The surface this binder covers is a mostly hydrophobic stretch of an autophagy-related protein from Oikopleura dioica. It runs across a few beta strands and the helices on either side, with charged side chains around its rim.

The target sequence: MSSTDELAKFNSLTKDERVMSSGRIRAKYPSKVPIVLHRSAGNTAVPELSRFRYLVPVDLRVSELITVIRRNIKDSEFDESKSLFLIINNSVMPSSSQTVAELDQLYKNEDGFLYMNYSGENTFGA

The starting design, an 80-residue minibinder: DEEEDDEDLTEEEKAKRERTLAMMERLGSLFTEEEKRSDDGKKVKRLLAKLKKSPKGFKKELKELGKALFRILFPPFPDD

Folding the sequences together gives this model.
């Protein structure tokens, strides 16, 4: 079944339900951070990941996260010569040396998830 | 004279590959003990060892390593 069905289910949860979900997960996996990661709206040049919720190590660096995403969504036209950008809360581009733990401390949503988007280079000439 | 792969890559490309491999090795160091014992964890260990021994244009192996790292670092969300 598709990630569209899972996203719709997640979006239908109330804030309280998301808080309970993230709180339970954080208690069970204290060395990990629950993230919501999806493609930026309007960026059709980059394939979407099959899932959007992930549990990642606190010590993971932004540069490493980008590299792993890049290697996993790569197709014949998306290669090393093209940029992949990570955006937090649709507004902040983190430094490549920051860890997920630092991002979580700074940008964790009120519902307990850390929200991220990825974007490719070919939406604009900028 | 087994430098065919080195001659196929510029010095810049070799340095980039080494940096990528070092990063992927560090990623492996972030695994829990349970993750290390998984099928994907074993695959990561094997691929890192192979790629470190011979940096010869192992494009397929690098892609496979990236996918295995992704599956371990980004597992299915556990409340499903």
């Amino acid at each position: 079944m598709s990630s569209t069905d899972e996203l719709a289910k997640f979006n239908s949860l109330t804030k309280d339900e998301r808080v309970m979900s993230s709180g339970r997960i954080r208690a069970k996996y204290p060395s990990k951070v629950p993230i919501v990661l999806h493609r930026s709206a309007g960026n059709t040049a980059v394939p979407e990941l099959s899932r959007f919720r992930y549990l990642v190590p606190v010590d993971l660096r932004v540069s490493e996260l980008i590299t792993v995403i890049r290697r996993n969504i790569k197709d014949s036209e998306f290669d090393e010569s093209k940029s992949l950008f990570l955006i937090i809360n649709n507004s902040v581009m983190p430094s490549s040396s920051q860890t997920v733990a630092e991002l979580d401390q700074l940008y964790k949503n009120e519902d307990g998830f850390l929200y991220m988007n990825y974007s490719g280079e070919n939406t604009f000439g900028a | 004279d087994e430098e065919e792969d080195d001659e196929d890559l510029t010095e810049e490309e070799k340095a980039k590959r080494e940096r990528t491999l070092a990063m992927m090795e560090r990623l492996g160091s972030l695994f829990t003990e349970e993750e290390k014992r998984s099928d994907d964890g074993k695959k990561v260990k094997r691929l890192l060892a192979k790629l470190k021994k011979s940096p010869k244009g192992f494009k397929k192996e690098l892609k496979e390593l990236g996918k295995a790292l992704f599956r371990i670092l980004f597992p299915p969300f556990p409340d499903d």

The binder began with its first and fourth helices against the target's helix around Glu64 and Val68, and its C-terminal loop along the strand carrying the target's Tyr54 and Leu55. All structures and binding effects here were computed, and none was measured. Each round changed the parent sequence, meaning the best design so far.

Round 1 tried Met23Phe + Phe74Met + Asp79Lys. Met23, in the first helix, lay against the target's Ser63, Glu64 and Thr67. In the loop, Phe74 nestled among the target's Tyr54, Val56, Leu65 and Ile69, and Asp79 had no lasting partner. In this binder, the trio did not alter predicted binding, so the parent stayed. Phe23 kept Glu64 and Thr67, Met74 kept most of its hydrophobic neighbors, and Lys79 remained free, suggesting a roughly even trade.

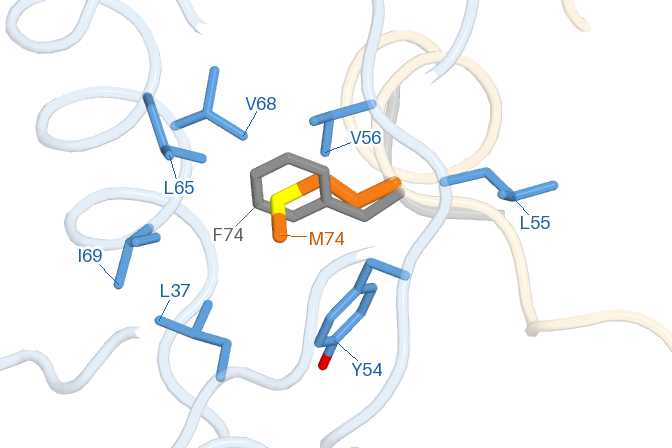
Phe74Met near the target's Tyr54, Val56 and Leu65, with the old side chain gray, the new one orange and target residues blue. Only one of the repeated predictions is pictured each time, with dashes for its possible hydrogen bonds; the description keeps to bonds found in a majority of the models.

Round 2 combined Leu30Ala + Glu35Val + Phe74Trp. Besides Phe74, this involved Leu30, which rested on the target's Asp59 and Leu60, and Glu35, in the second helix, which formed a salt bridge with the target's Lys32. Under these changes, predicted binding was far worse, and they were dropped. The binder could not be placed reliably. Lost packing, the lost charge or tryptophan's bulk could each have contributed.

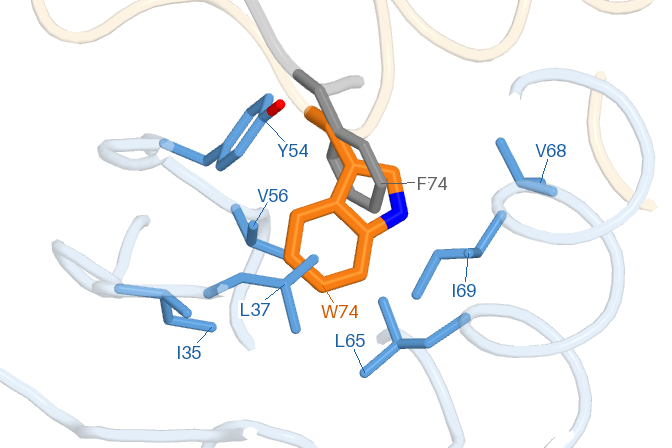
Phe74Trp, with the target's Leu37, Tyr54, Val56 and Leu65.

Round 3 made the single change Arg26Asn. From the first helix, Arg26 formed a salt bridge with the target's Glu64, hydrogen-bonded to the Asp59 backbone and lay against Arg61 despite their like charges. The computed verdict was that binding worsened, so Arg26 stayed. Asn26 held no stable contact, probably because it lacks both the reach and the positive charge.

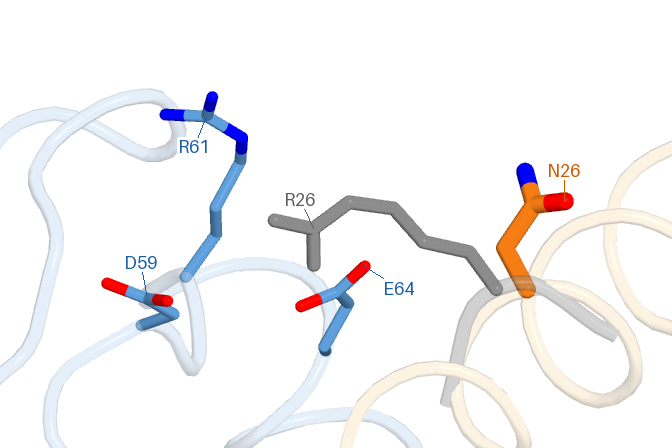
Arg26Asn beside the target's Asp59, Arg61 and Glu64.

Round 4 brought Leu27Tyr + Leu73Gln + Pro76Ile. The old residues touched the target's Glu64, Pro57 and Arg51, respectively. As a result of the three changes, predicted affinity decreased, and the parent was kept. Tyr27 reached Pro57, Leu60 and Val68, but Gln73 only grazed the strand and Ile76 lost touch. The binder's Phe74 and Phe77 also gave up contacts, so a more loosely seated loop may explain the drop.

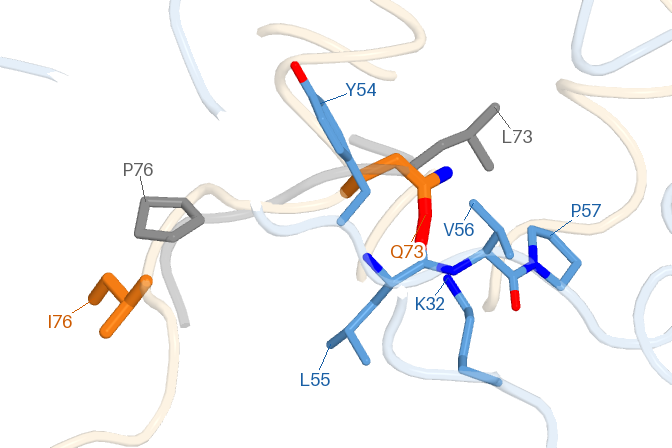
Leu73Gln and Pro76Ile near the target's Tyr54, Leu55 and Pro57, with the old binder laid onto the new pose.

Round 5 tested Phe74Tyr, adding a hydroxyl to the ring that sat among the target's Tyr54, Val56, Leu65 and Ile69. In this binder, the change left modelled binding about level and was not adopted. Tyr74 lay against Arg51 and Tyr54, away from the aliphatic residues, while the binder's Leu73 picked up Val68. Apparently this position could accommodate a more polar group by shifting.

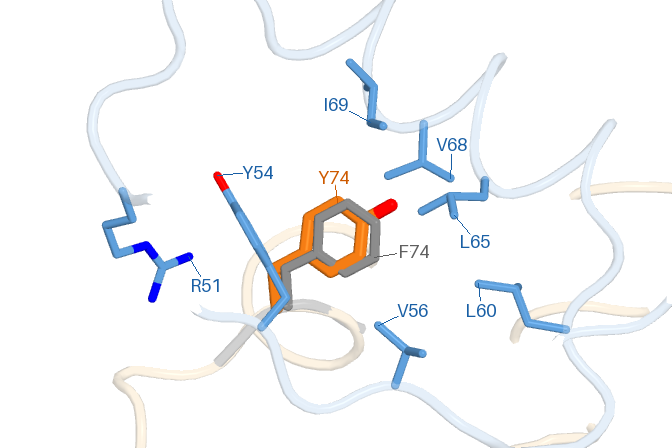
Phe74Tyr, with the target's Arg51, Tyr54, Val56 and Leu65.

Round 6 lengthened an unpartnered acid near the end of the loop with Asp79Glu. Under this change, predicted binding was essentially unaffected, and the parent stood. Glu79 merely brushed the target's Arg53, probably too lightly for the opposite charges to help.

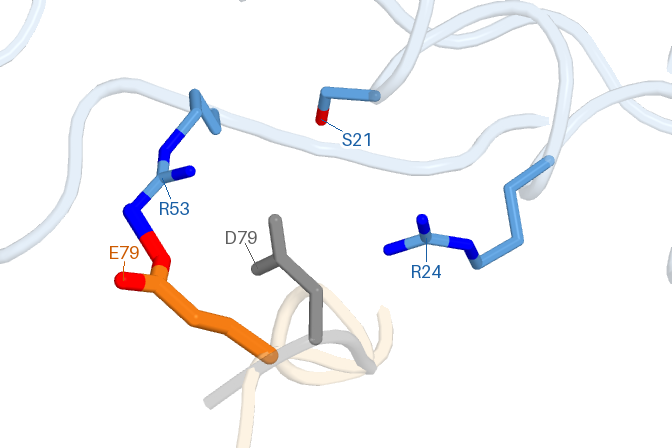
Asp79Glu near the target's Ser21, Arg24 and Arg53.

Round 7 tried Leu27Phe + Phe74Leu + Phe77Tyr. Leu27 touched the target's Glu64, Phe74 sat in its hydrophobic patch, and Phe77 occupied a second site lined by the target's Ile25, Pro34, Arg53, Tyr54 and Phe113. The predicted verdict was steady binding, and nothing was carried forward. Phe27 added Leu60 and Val68, and Leu74 kept most of its patch. Tyr77 retained its packing and hydrogen-bonded to Ser21 and Ser22, while the loop made backbone hydrogen bonds with Arg53 and Leu55. The contacts do not explain the flat result, though small losses elsewhere may have offset the gains.

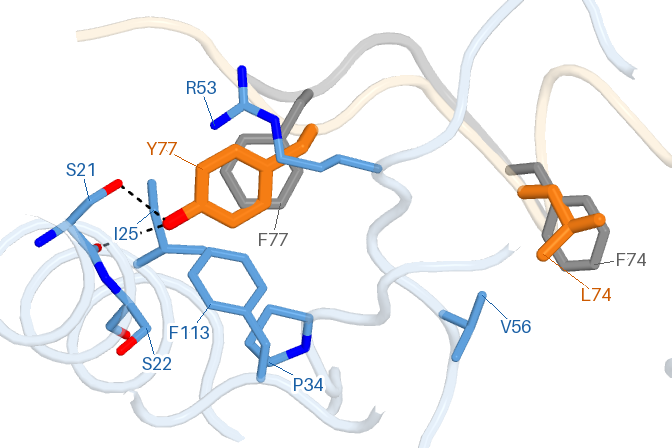
Phe77Tyr and Phe74Leu, with the target's Ser21, Ser22, Ile25, Val56 and Phe113.

Round 8 made Leu30Asn, replacing the first-helix leucine that rested on the target's Asp59 and Leu60. As a result, computed affinity decreased, and the leucine stayed. Asn30 found no lasting partner, and the binder's Arg26 lost its hydrogen bond to Asp59 and some packing. Leucine's nonpolar bulk probably helped seat this part of the helix.

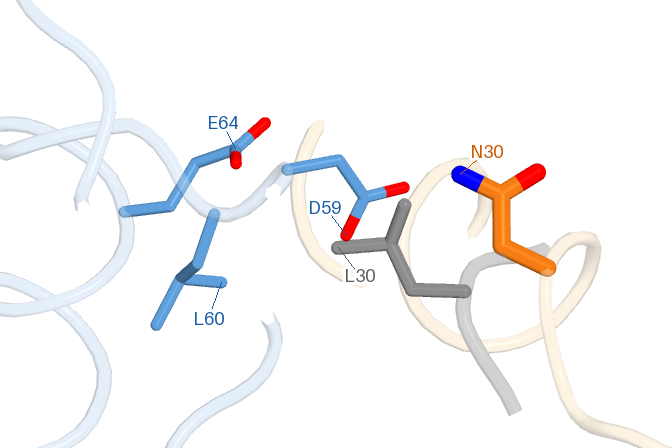
Leu30Asn beside the target's Asp59, Leu60 and Glu64.

Round 9 combined Glu35Trp + Phe70Met + Phe77Glu. Glu35 paired with the target's Lys32, and Phe77 filled the site by Ile25 and Phe113. Phe70, in the fourth helix, pressed against the target's Leu49, Tyr54, Val68 and Asn72. In this binder, the set reduced predicted binding and was discarded. No trustworthy pose emerged. Putting an acid in Phe77's largely nonpolar site is a plausible cause, but the other changes could share the blame.

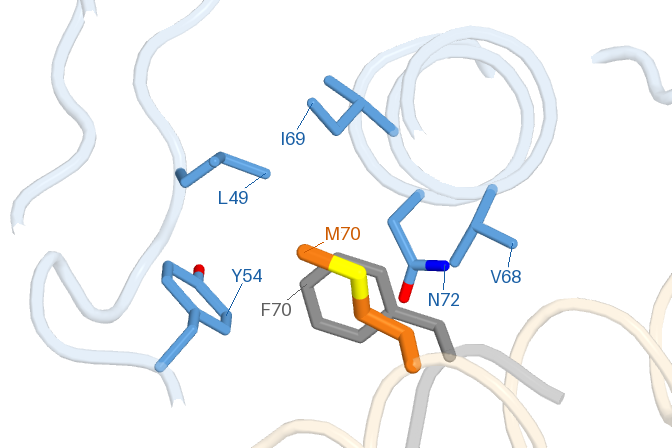
Phe70Met, with the target's Leu49, Tyr54, Val68 and Asn72.

Round 10 reversed a charge with Glu61Lys, at a fourth-helix position with no regular target contact. Under this change, binding was predicted to be much the same, so the parent remained. Lys61 made no lasting contact either, and was probably too distant for its charge to matter.

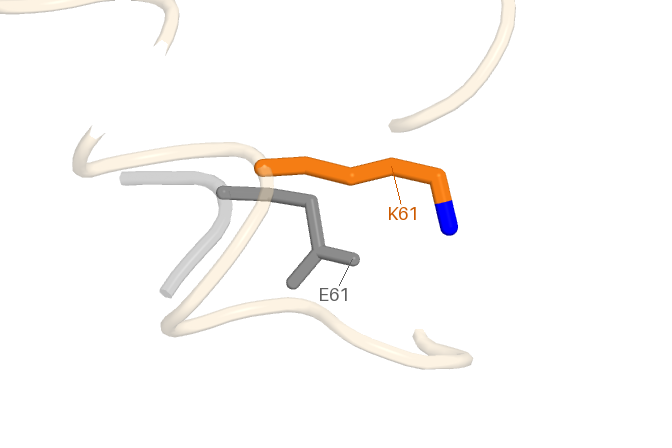
Glu61Lys, with no target residue close enough to be drawn.

Round 11 moved next door with Leu62Ala, trimming a side chain that only grazed the target's Arg71. The modelled verdict was steady binding, and the change was set aside. Ala62 grazed Arg71 too, suggesting that the leucine's extra bulk had added little.

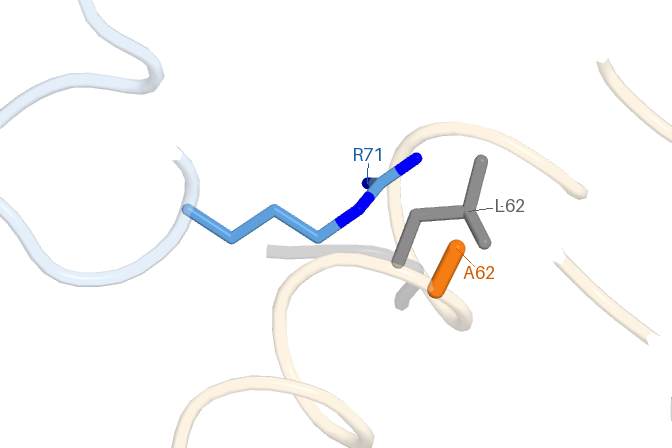
Leu62Ala near the target's Arg71.

Round 12 tried Lys16Arg in the first helix, where the lysine had no stable target partner. As a result, predicted affinity held, and so did the parent. Arg16 was likewise unengaged, as might be expected of a conservative swap outside the interface.

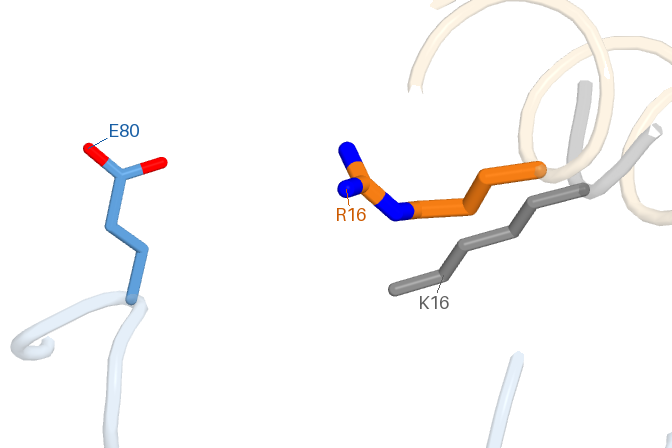
Lys16Arg, with the target's Glu80.

Round 13 tested Phe74Lys, placing a charge where the ring had met the target's Tyr54, Val56, Leu65 and Ile69. In this binder, the change did not appreciably alter predicted binding and was not kept. Lys74 lay along Arg51 and Tyr54 and hydrogen-bonded to Ser50, while the binder's Leu73 gained Val56 and a backbone hydrogen bond with Leu55. As with tyrosine, the loop seemed to adjust and spare the polar tip from burial.

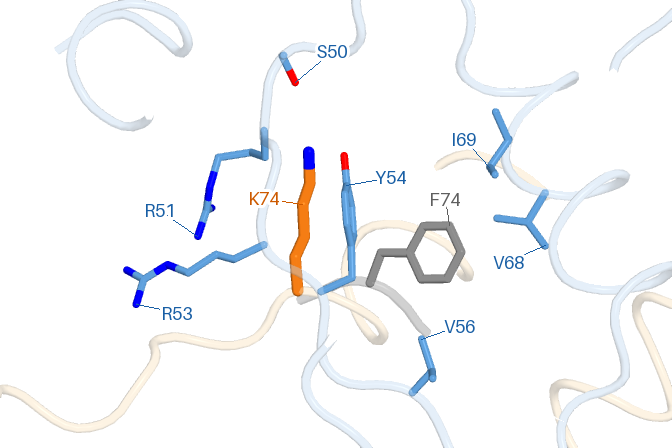
Phe74Lys, with the target's Ser50, Arg51, Tyr54 and Val56.

Round 14 made Leu69Gln at a fourth-helix position lacking any consistent target contact. Under this change, computed binding was about the same, leaving the parent in place. Gln69 skimmed the target's Arg71. The binder's Phe70 lost Leu49 and Tyr54, and the contacts do not show why that cost so little.

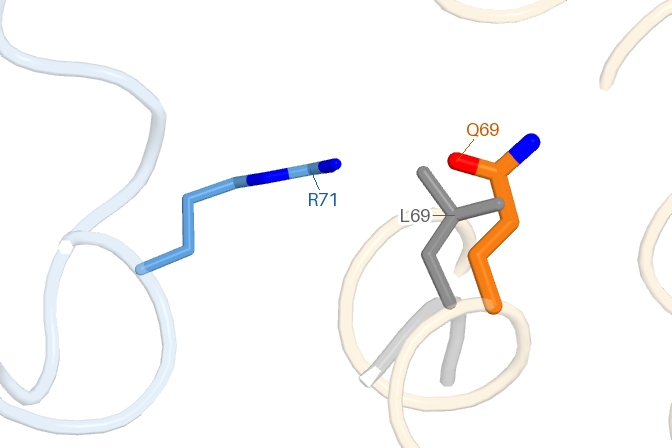
Leu69Gln near the target's Arg71.

Round 15 tested Pro75Arg. This loop proline had only faint contact with the target's Arg51, Arg53, Tyr54 and Leu55. The predicted verdict was greatly improved binding, and the variant became the parent sequence. Arg75 lay against Tyr29 and Leu55, hydrogen-bonded to Tyr29 and paired its backbone with Leu55. The binder's Phe77 gained a backbone hydrogen bond with Arg53, and Phe74 reached Leu37.

Unlike proline, arginine has a backbone NH, which may have helped the loop lie along the target's strand. But similar backbone bonds appeared in round 7 without a gain, so the long side chain's hold on Tyr29 probably mattered too.

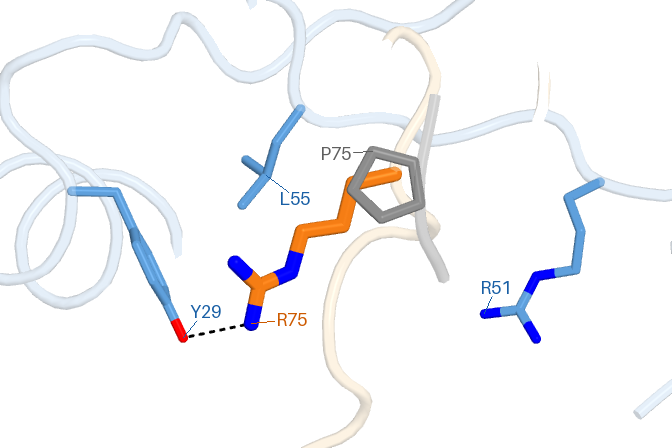
Pro75Arg, with the target's Tyr29, Arg51 and Leu55.

Round 16 added Gly66Asp + Phe74Met + Asp79Asn to the new parent. Gly66, in the fourth helix, had no lasting contact. Phe74 now touched the target's Ile35, Leu37 and Val68 as well as its original patch, and Asp79 touched Met1 and formed a salt bridge with Arg51. As a result of the changes, predicted affinity increased, and all three were kept. Asp66 formed a salt bridge with Arg71 and a backbone hydrogen bond to Asn72. Met74 kept Tyr54, Leu65 and Ile69, Asn79 came free, and the binder's Asp80 paired with Arg53. The new salt bridges may account for the gain, but no change was tested alone on this parent.

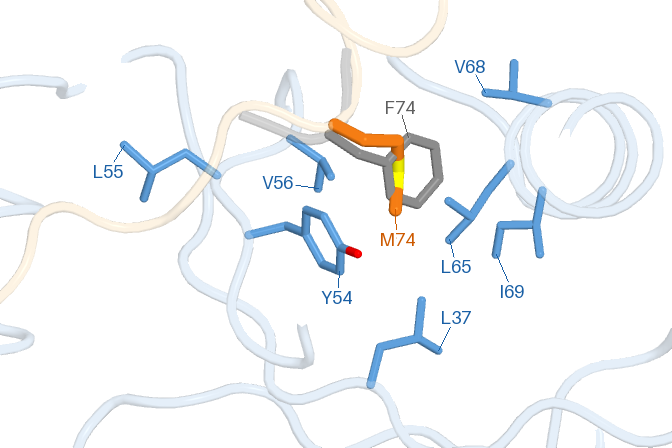
Phe74Met, with the target's Leu37, Tyr54, Leu65 and Ile69.

The best design overall carried Gly66Asp + Phe74Met + Pro75Arg + Asp79Asn. It had a confidently modelled interface and was predicted to bind far better than the starting design.

Its sequence: DEEEDDEDLTEEEKAKRERTLAMMERLGSLFTEEEKRSDDGKKVKRLLAKLKKSPKGFKKELKELDKALFRILMRPFPND

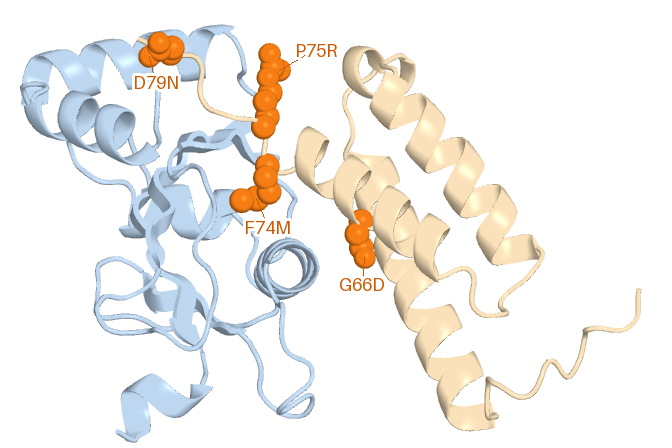
The whole final complex, with the target pale blue, the binder pale orange and side chains that differ from the start as orange spheres.

For this target, the predictions favor a loop that pairs its backbone with the target's Arg53 and Leu55, with arginine in place of proline at binder position 75 to reach Tyr29. They also favor a first helix with a long, positive side chain at 26 for the target's Glu64 and Asp59, and a hydrophobic one at 30 for Leu60. Asparagine was unfavorable at both.

With less direct support, they favor an aromatic ring at binder position 77 by the target's Ile25 and Phe113, and keeping the binder's Phe70, Leu73 and Pro76. Acids at 35, 66 and 80 complement the target's Lys32, Arg71 and Arg53. Position 74 was permissive in the starting design, accepting methionine, leucine, tyrosine and even lysine, while single swaps at 16, 61, 62, 69 and 79 made little difference. Tryptophan at 74, glutamate at 77 and hydrophobic residues at 35 are best treated with caution, though each appeared only alongside other changes.